Substitutions in a nanobody against a DUF3024 protein

The target was a DUF3024 domain-containing protein from Pseudomonadota.

Target sequence: MSSVPDFTDSERWVVASALKERYGKDVETQDVETEIRLFTDDRELTVCPGIYWEDSDGCHFIVSKTGESRYRCMFFYRVLRRYSTGKEEYDNLGDCIVSLLRVQADHASTGEGKDAPY

Starting nanobody, numbered sequentially along the chain: EVQLVESGGGLVQPGGSLTLSCAASGSISDFSFMAWYRQAPGKKRELVAGIINSTSIIYMDSVKGRFTISRDNAKNSVYLQMNSLRAEDTAVYYCAAYTDDDGGDPFGWFYWGQGTLVTVSS

Structure prediction before any mutation:
Amino acid sequence: MSSVPDFTDSERWVVASALKERYGKDVETQDVETEIRLFTDDRELTVCPGIYWEDSDGCHFIVSKTGESRYRCMFFYRVLRRYSTGKEEYDNLGDCIVSLLRVQADHASTGEGKDAPY
Amino acid sequence: EVQLVESGGGLVQPGGSLTLSCAASGSISDFSFMAWYRQAPGKKRELVAGIINSTSIIYMDSVKGRFTISRDNAKNSVYLQMNSLRAEDTAVYYCAAYTDDDGGDPFGWFYWGQGTLVTVSS
Repeated sequence: MSSVPDFTDSERWVVASALKERYGKDVETQDVETEIRLFTDDRELTVCPGIYWEDSDGCHFIVSKTGESRYRCMFFYRVLRRYSTGKEEYDNLGDCIVSLLRVQADHASTGEGKDAPY
Repeated sequence: EVQLVESGGGLVQPGGSLTLSCAASGSISDFSFMAWYRQAPGKKRELVAGIINSTSIIYMDSVKGRFTISRDNAKNSVYLQMNSLRAEDTAVYYCAAYTDDDGGDPFGWFYWGQGTLVTVSS
């Protein structure tokens, strides 16, 4: 099983800063380990550090570090079958987080997924 | 009409093991995310472990190496094997499932079970 080194302090600062800018307050995050099949033909999962959070609208977010300066992101929300930004992998964590939050905000502003029942 | 039913909770000594089970009932069998959450008294609910499709598994850092999540698609069930249990693992454990394909509704939904209590005490 392959593994990826943990997020650096600088990377964690980028996440915290982006969330604070987006939500206007500090956002509590959860450190997680993700085991990801990086490519469809892989026979084993790669261990990747991740950061998870929920917003007040019930949206769930995950950002995984899949390699040095490589990131993937997704969210779970009441939306039309969308789990990610449409870009599979990023080489800049700030861009990954900003894109993730913009995609979620666009879904919320169109009325789709505004009513998360949990 | 999805119902998630957890089982397998109970009282166990530190260092012990438990296996939690969650079976989904109803007409939906294609969940893109199945997971276990837990909530200890006076604390916020937190993600313990999850399976995203067939491509990703998630564990909170404090349970990595001790807990293993697995899924049986034929039985529409998810399991949590908990080993080397500690007092801080004491909580109500909730099964959760998410699908964006419930046959008639184009929107995705999270479903939650009622919870099963795990107590780790000497």

Nothing was measured at the bench; all structures and effects on binding were computed.

Design 1 made the substitution F107M in the binder's CDR3, where Phe107 lay against the target's Arg78 and Glu112. It came out level with the starting design in the prediction and was not kept. Methionine touched target Val79 instead, which suggested that neither set of contacts offered a particular advantage.

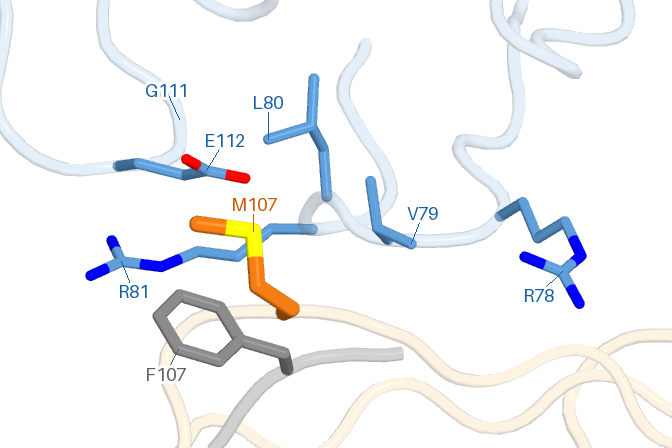
F107M near target Arg78, Val79 and Glu112, with the old side chain in gray, the new one in orange and target residues in blue. The close-ups each come from a single predicted structure, whose polar contacts are dashed; only those that persist from model to model count as bonds in the text.

Design 2 tried D101Y, also in CDR3, where Asp101 only grazed target Arg81. The prediction was about unchanged, so aspartate stayed. Tyrosine made equally little contact with Arg81, and the position probably lay too far toward the rim of the interface for a ring to help.

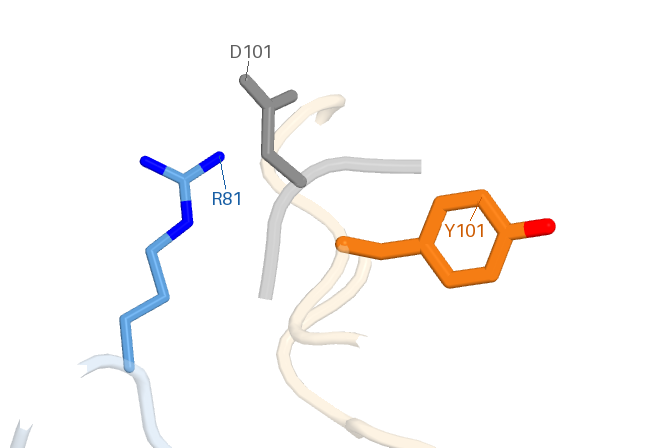
D101Y beside target Arg81.

Design 3 introduced S56F in CDR2, where the small Ser56 rested on target Ile36. This design came out ahead in the prediction and became the best design so far. Phenylalanine reached the target's Thr34, Ile36, Ile62 and Met74, and the neighboring binder residue Thr55 gained contact with target Arg37. The ring appeared to cover a largely nonpolar patch on the target's strands that serine was too short to span.

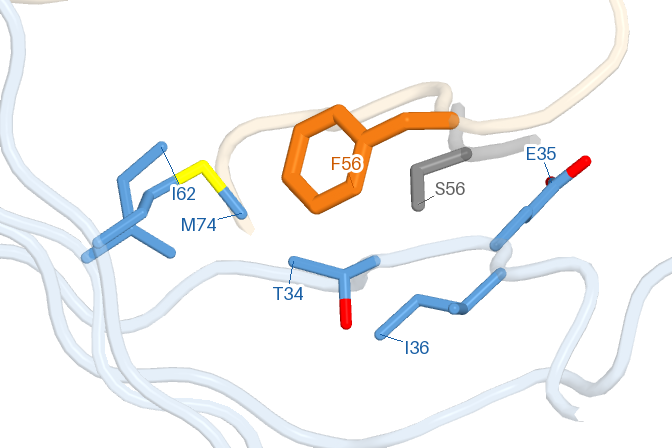
S56F among target Thr34, Ile36, Ile62 and Met74.

Design 4 added I58L to the S56F binder. Ile58, in CDR2, sat against the target's Val32, Thr34 and Ile62. The prediction put it on a par with the best design so far, and isoleucine was retained. Leucine met the same residues, although some contacts changed elsewhere. The patch seemed to accept either shape of aliphatic side chain at this size.

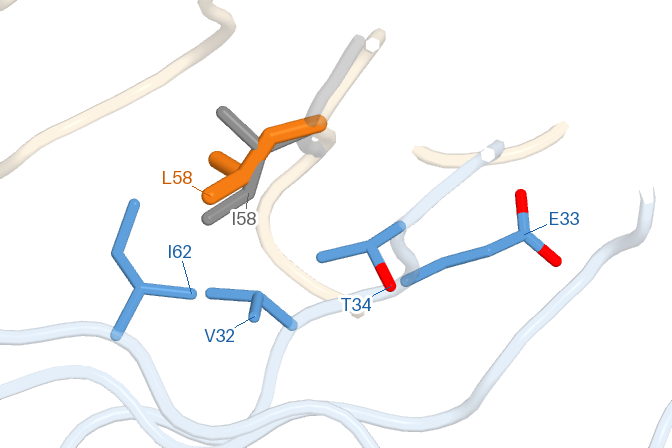
I58L with target Val32, Thr34 and Ile62.

Design 5 tested I52Y in CDR2. In the S56F binder, Ile52 had no consistent contact with the target. The design came out behind in the prediction and was dropped. Tyrosine did reach target Phe76, so the contacts alone did not explain the result. Its larger, more polar side chain may have been harder to accommodate than isoleucine.

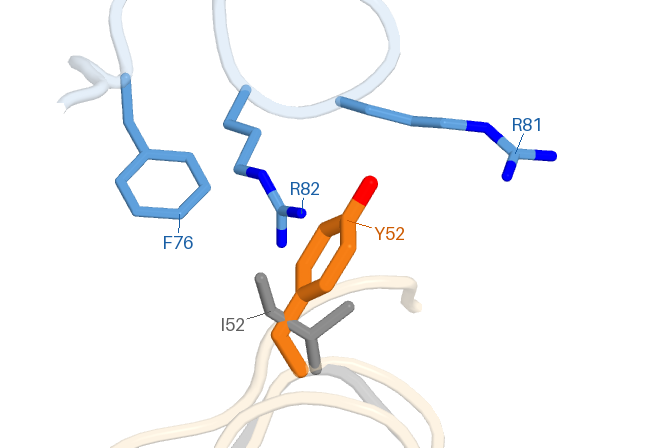
I52Y near target Phe76, Arg81 and Arg82.

Design 6 made Y98R in CDR3. Tyr98 had lain against the target's Phe76, Tyr77, Val79 and Leu80 and formed hydrogen bonds to the backbone of Tyr77 and Val79. The design was neither ahead nor behind in the prediction, and tyrosine stayed. Arginine settled against target Arg81, bringing like charges together, and the binder shifted. Its Met60 and Phe110 gained contacts, while its Lys44 and Arg45 lost salt bridges to target Glu28 and Glu54. These gains and losses may have offset each other.

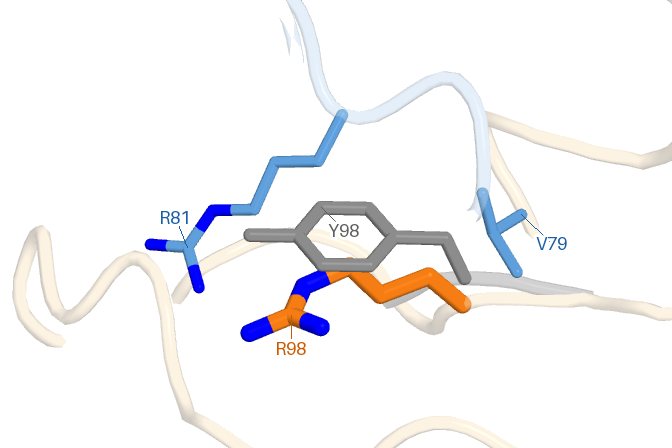
Y98R near target Val79 and Arg81, with the old binder overlaid on the new pose.

Design 7 tried I52N, again replacing the CDR2 isoleucine that lacked a consistent target partner. In the prediction it fell behind the best design so far and was set aside. Asparagine only brushed target Arg82. With no firm contact lost at this position, the cause was unclear, though both this result and the tyrosine one fitted a preference for an aliphatic residue.

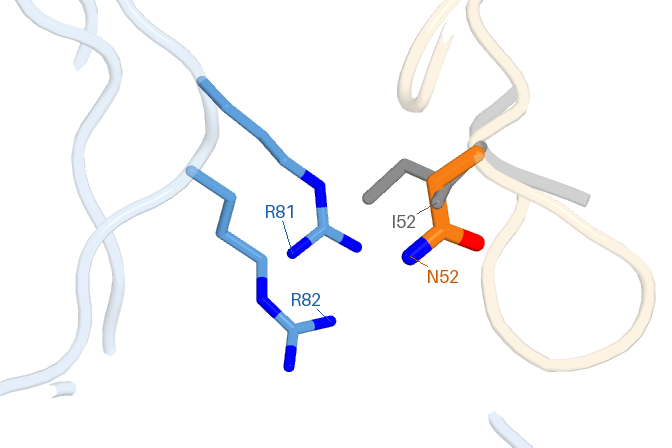
I52N beside target Arg81 and Arg82.

Design 8 made I57K in CDR2. Ile57 touched the target's Glu35 and Leu45, and its backbone was hydrogen-bonded to that of Glu35. The prediction placed the design ahead, making S56F/I57K the best design so far. Lysine kept the same bond and the same partners, so no new contact accounted for the gain. Its long hydrocarbon stem could plausibly cover Leu45 while its positive charge complemented Glu35, although no salt bridge was seen.

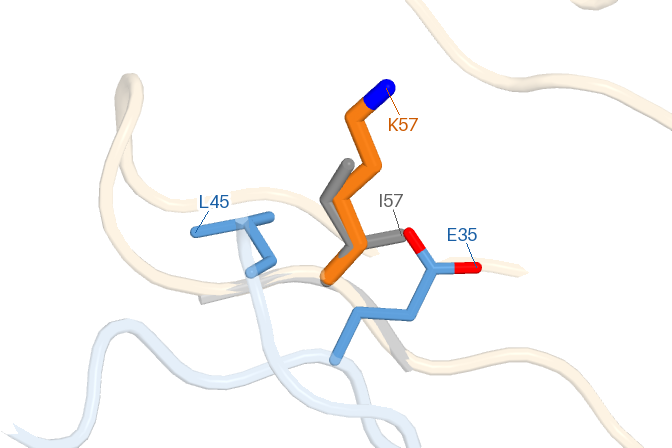
I57K with target Glu35 and Leu45.

Design 9 tested K57G at the same position, where lysine now lay along target Glu35 and Leu45. It came out far behind in the prediction, and lysine was kept. Glycine preserved the backbone bond to Glu35 but had no side chain to rest on either residue. The binder's Ser54 and Thr55 also lost their hydrogen bonds to target Arg37. Lost packing and a more flexible backbone probably loosened this stretch of CDR2.

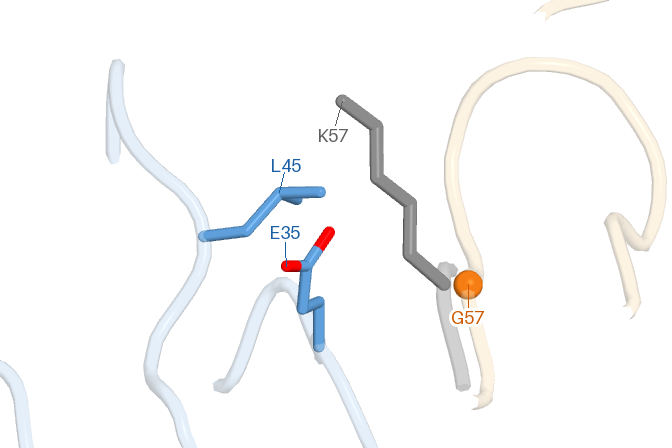
K57G with target Glu35 and Leu45.

Design 10 introduced I58S, replacing the CDR2 side chain that covered target Val32, Thr34 and Ile62. This one finished behind in the prediction and was not carried forward. Of those partners, serine held only Thr34. Since leucine had been tolerated, the position appeared to need enough nonpolar bulk to reach Val32 and Ile62.

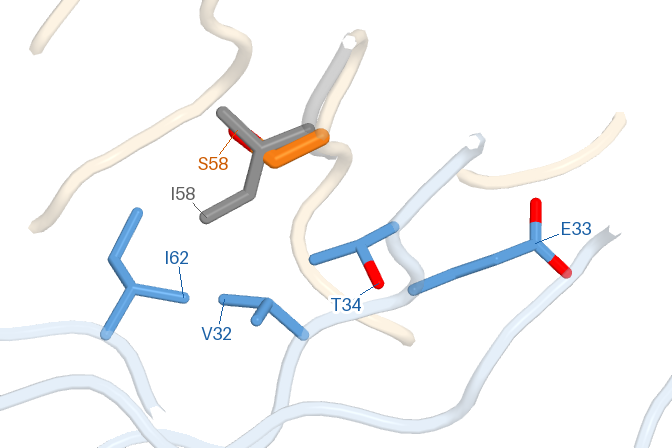
I58S with target Val32, Thr34 and Ile62.

Design 11 made Y98F in CDR3. In the best design so far, Tyr98 contacted the target's Phe76, Tyr77 and Arg81 and was hydrogen-bonded to the Tyr77 backbone. The two designs were about even in the prediction, so tyrosine remained. Phenylalanine gave up the hydrogen bond, kept the other contacts and added target Leu80. Either the bond contributed little or the extra packing made up for it.

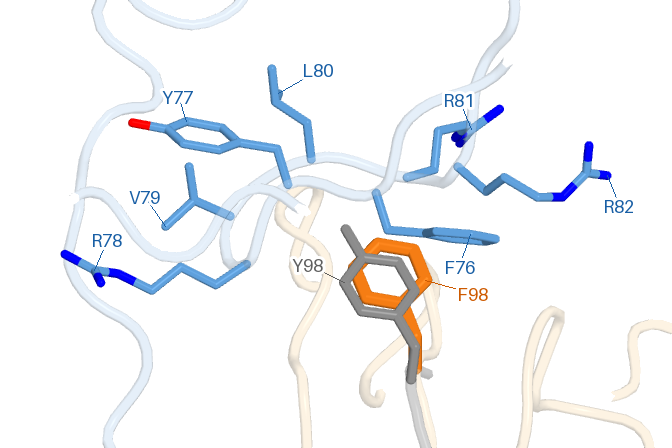
Y98F near target Phe76, Tyr77, Leu80 and Arg81.

Design 12 tried G108T in CDR3, where Gly108 shared a backbone hydrogen bond with target Arg78. The prediction put it behind, and glycine stayed. Threonine made no consistent target contact. Binder Tyr98 also lost its bond to target Tyr77, and binder Phe110 came away from target His60. A branched residue may have disfavored a loop shape that glycine could adopt easily.

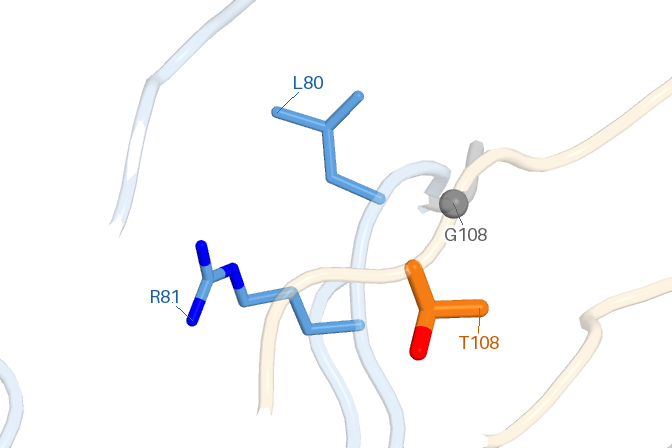
G108T near target Leu80 and Arg81, with the old binder overlaid on the new pose.

Design 13 tested I52E in CDR2. In the S56F/I57K binder, Ile52 leaned on target Arg82. The design came out far behind in the prediction and was discarded. Glutamate formed a salt bridge with Arg82, but the binder moved, and its Phe33, Tyr37 and Leu47 lost their respective interactions with target Phe76, Tyr52 and Gln30. The charge pair apparently could not compensate. All three replacements at position 52 were more polar than isoleucine, which may have helped seat CDR2.

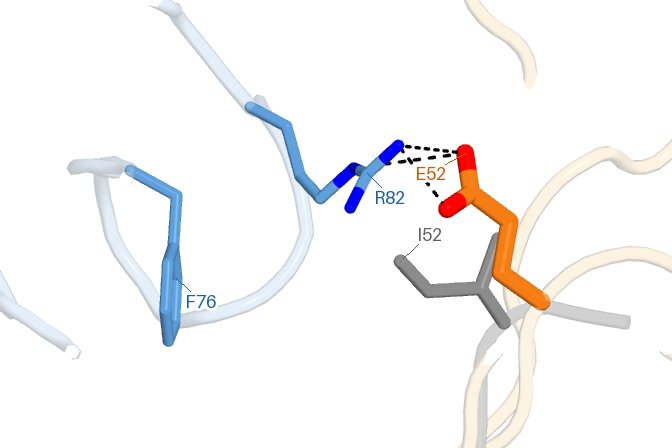
I52E near target Phe76 and Arg82.

Design 14 made F56S, restoring the starting CDR2 residue where phenylalanine covered target Thr34, Ile36, Ile62 and Met74. The prediction left it far behind the best design so far, so Phe56 was retained. Serine only skimmed the target's Glu35, Ile36 and Arg37, and the hydrogen bonds from binder Ser54 and Thr55 to Arg37 disappeared. The ring seemed both to fill the nonpolar patch and to hold the adjacent residues in place.

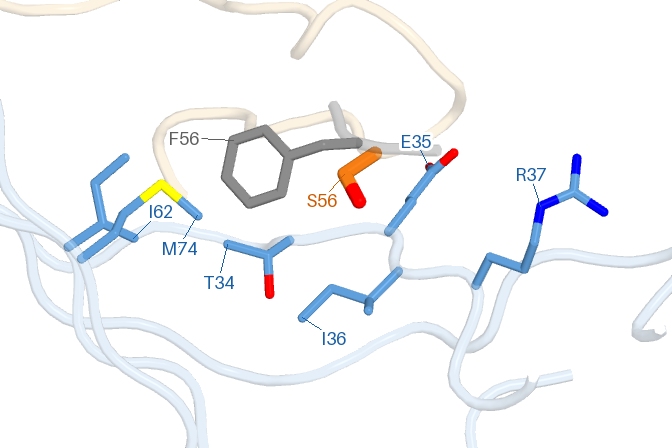
F56S among target Thr34, Ile36, Arg37, Ile62 and Met74.

Design 15 introduced D101T in CDR3, where Asp101 now made only glancing contact with target Leu80. There was no appreciable change in the prediction, and the substitution was not kept. Threonine found no regular partner on the target. Together with D101Y, this suggested that position 101 had little influence in this arrangement.

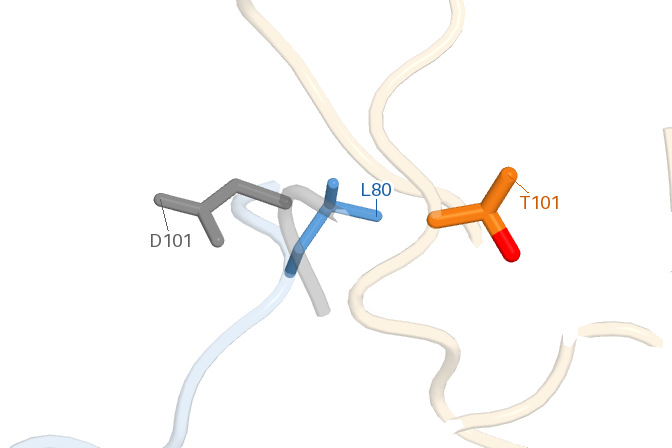
D101T near target Leu80, with the old binder overlaid on the new pose.

Design 16 tried F56H, exchanging the CDR2 ring that lay over target Thr34, Ile36, Ile62 and Met74. It ended far behind in the prediction, and phenylalanine stayed. Histidine touched only Ile36, while binder Ser54 and Thr55 lost interactions with target Arg37. Being aromatic was apparently not enough: histidine, like serine, was probably too small and polar for this patch.

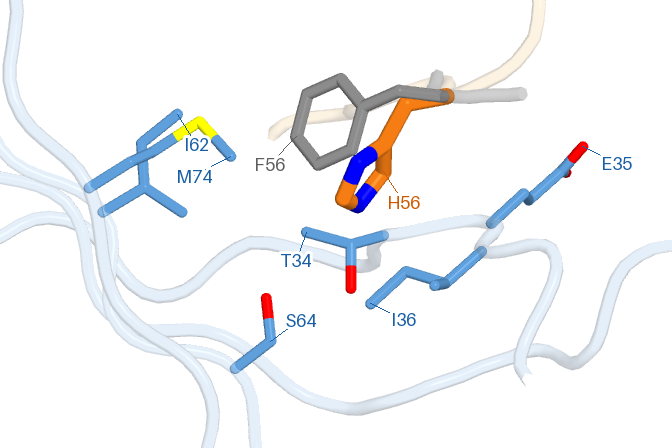
F56H among target Thr34, Ile36, Ile62 and Met74.

Design 17 made K57T in CDR2, where Lys57 ran alongside target Glu35 and Leu45 and shared a backbone bond with Glu35. It came out behind in the prediction and was dropped. Threonine kept that bond and added a hydrogen bond to Glu35, but lost the close packing against both residues. As with glycine, the result pointed to the value of a side chain long enough to reach Leu45, and the missing positive charge may also have mattered.

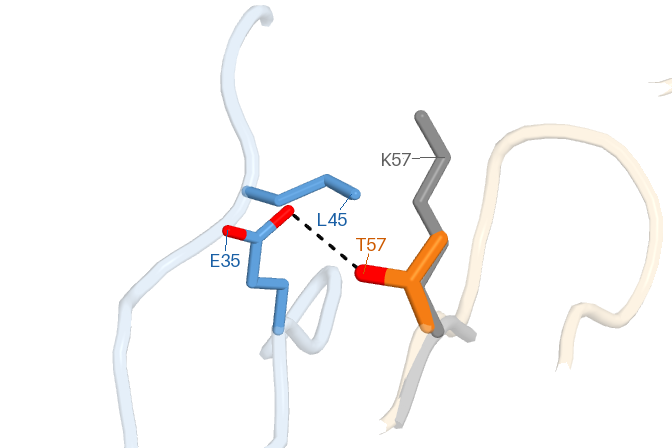
K57T with target Glu35 and Leu45.

Design 18 tested Y98E in CDR3, replacing the tyrosine that touched target Phe76, Tyr77 and Arg81 and bonded to the Tyr77 backbone. In the prediction it came out far ahead, and the substitution was kept. Glutamate formed a salt bridge with target Arg78, made a hydrogen bond to the backbone of Val79, and rested against Val79 and Arg81. The binder shifted as well. Its Phe33 moved from target Phe76 to Leu80 and Arg81, and its Tyr37 traded a hydrogen bond to target Tyr52 for one to the Arg78 backbone. Since neither arginine nor phenylalanine had helped at position 98, a negative charge facing this arginine-rich loop was the likely advantage, although its share could not be separated from that of the rearrangement.

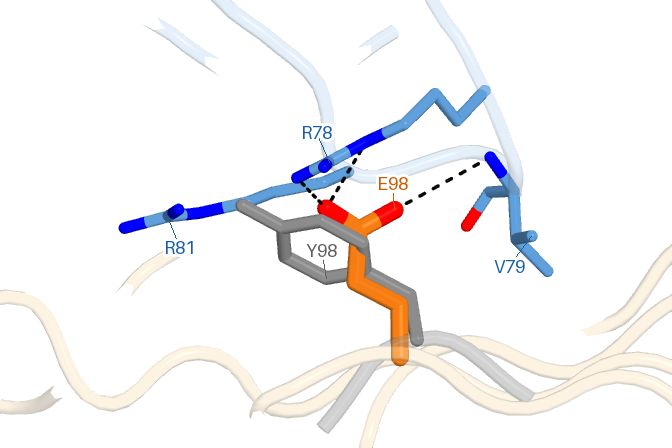
Y98E near target Arg78, Val79 and Arg81, with the old binder overlaid on the new pose.

The best design overall was S56F/I57K/Y98E. It came out far ahead of the starting nanobody in the prediction, and its interface was modelled with confidence.

Final sequence: EVQLVESGGGLVQPGGSLTLSCAASGSISDFSFMAWYRQAPGKKRELVAGIINSTFKIYMDSVKGRFTISRDNAKNSVYLQMNSLRAEDTAVYYCAAETDDDGGDPFGWFYWGQGTLVTVSS

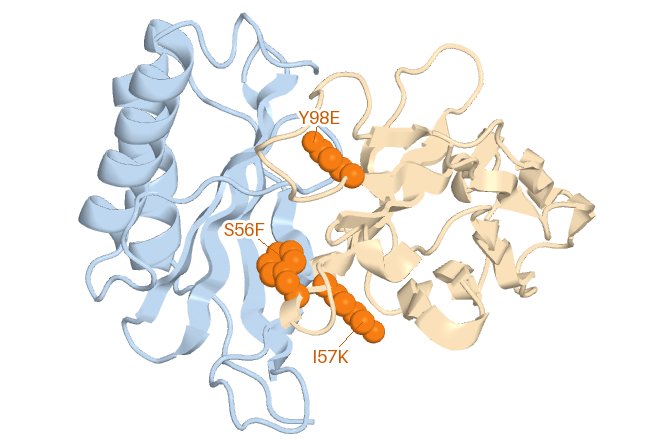
The whole final complex, with the target in pale blue, the binder in pale orange and the side chains of S56F/I57K/Y98E as orange spheres.

The predictions favored a binder that engaged two parts of this target. On the first, the binder's Thr55, Lys57 and Tyr59 paired their backbones with target Arg37, Glu35 and Glu33. The preferred side chains along this stretch were a large nonpolar ring at 56 over target Thr34, Ile36 and Met74, a long, positive residue at 57 beside target Glu35 and Leu45, and isoleucine or leucine at 58 over target Val32, Thr34 and Ile62. On the second part, the target's loop from Arg78 to Arg82, the predictions favored glutamate at binder position 98, accompanied by contacts from binder Phe33, Tyr37 and Ile52.

The predictions argued against small or polar residues at binder positions 56 and 58, short ones at 57, and more polar replacements for Ile52. They also disfavored threonine in place of Gly108 and were indifferent to the changes at 101 and 107, though all of these were tested before Y98E repositioned the binder. An added hydrogen bond or salt bridge was not enough by itself to improve predicted binding, and had to be weighed against the packing gained or lost around it.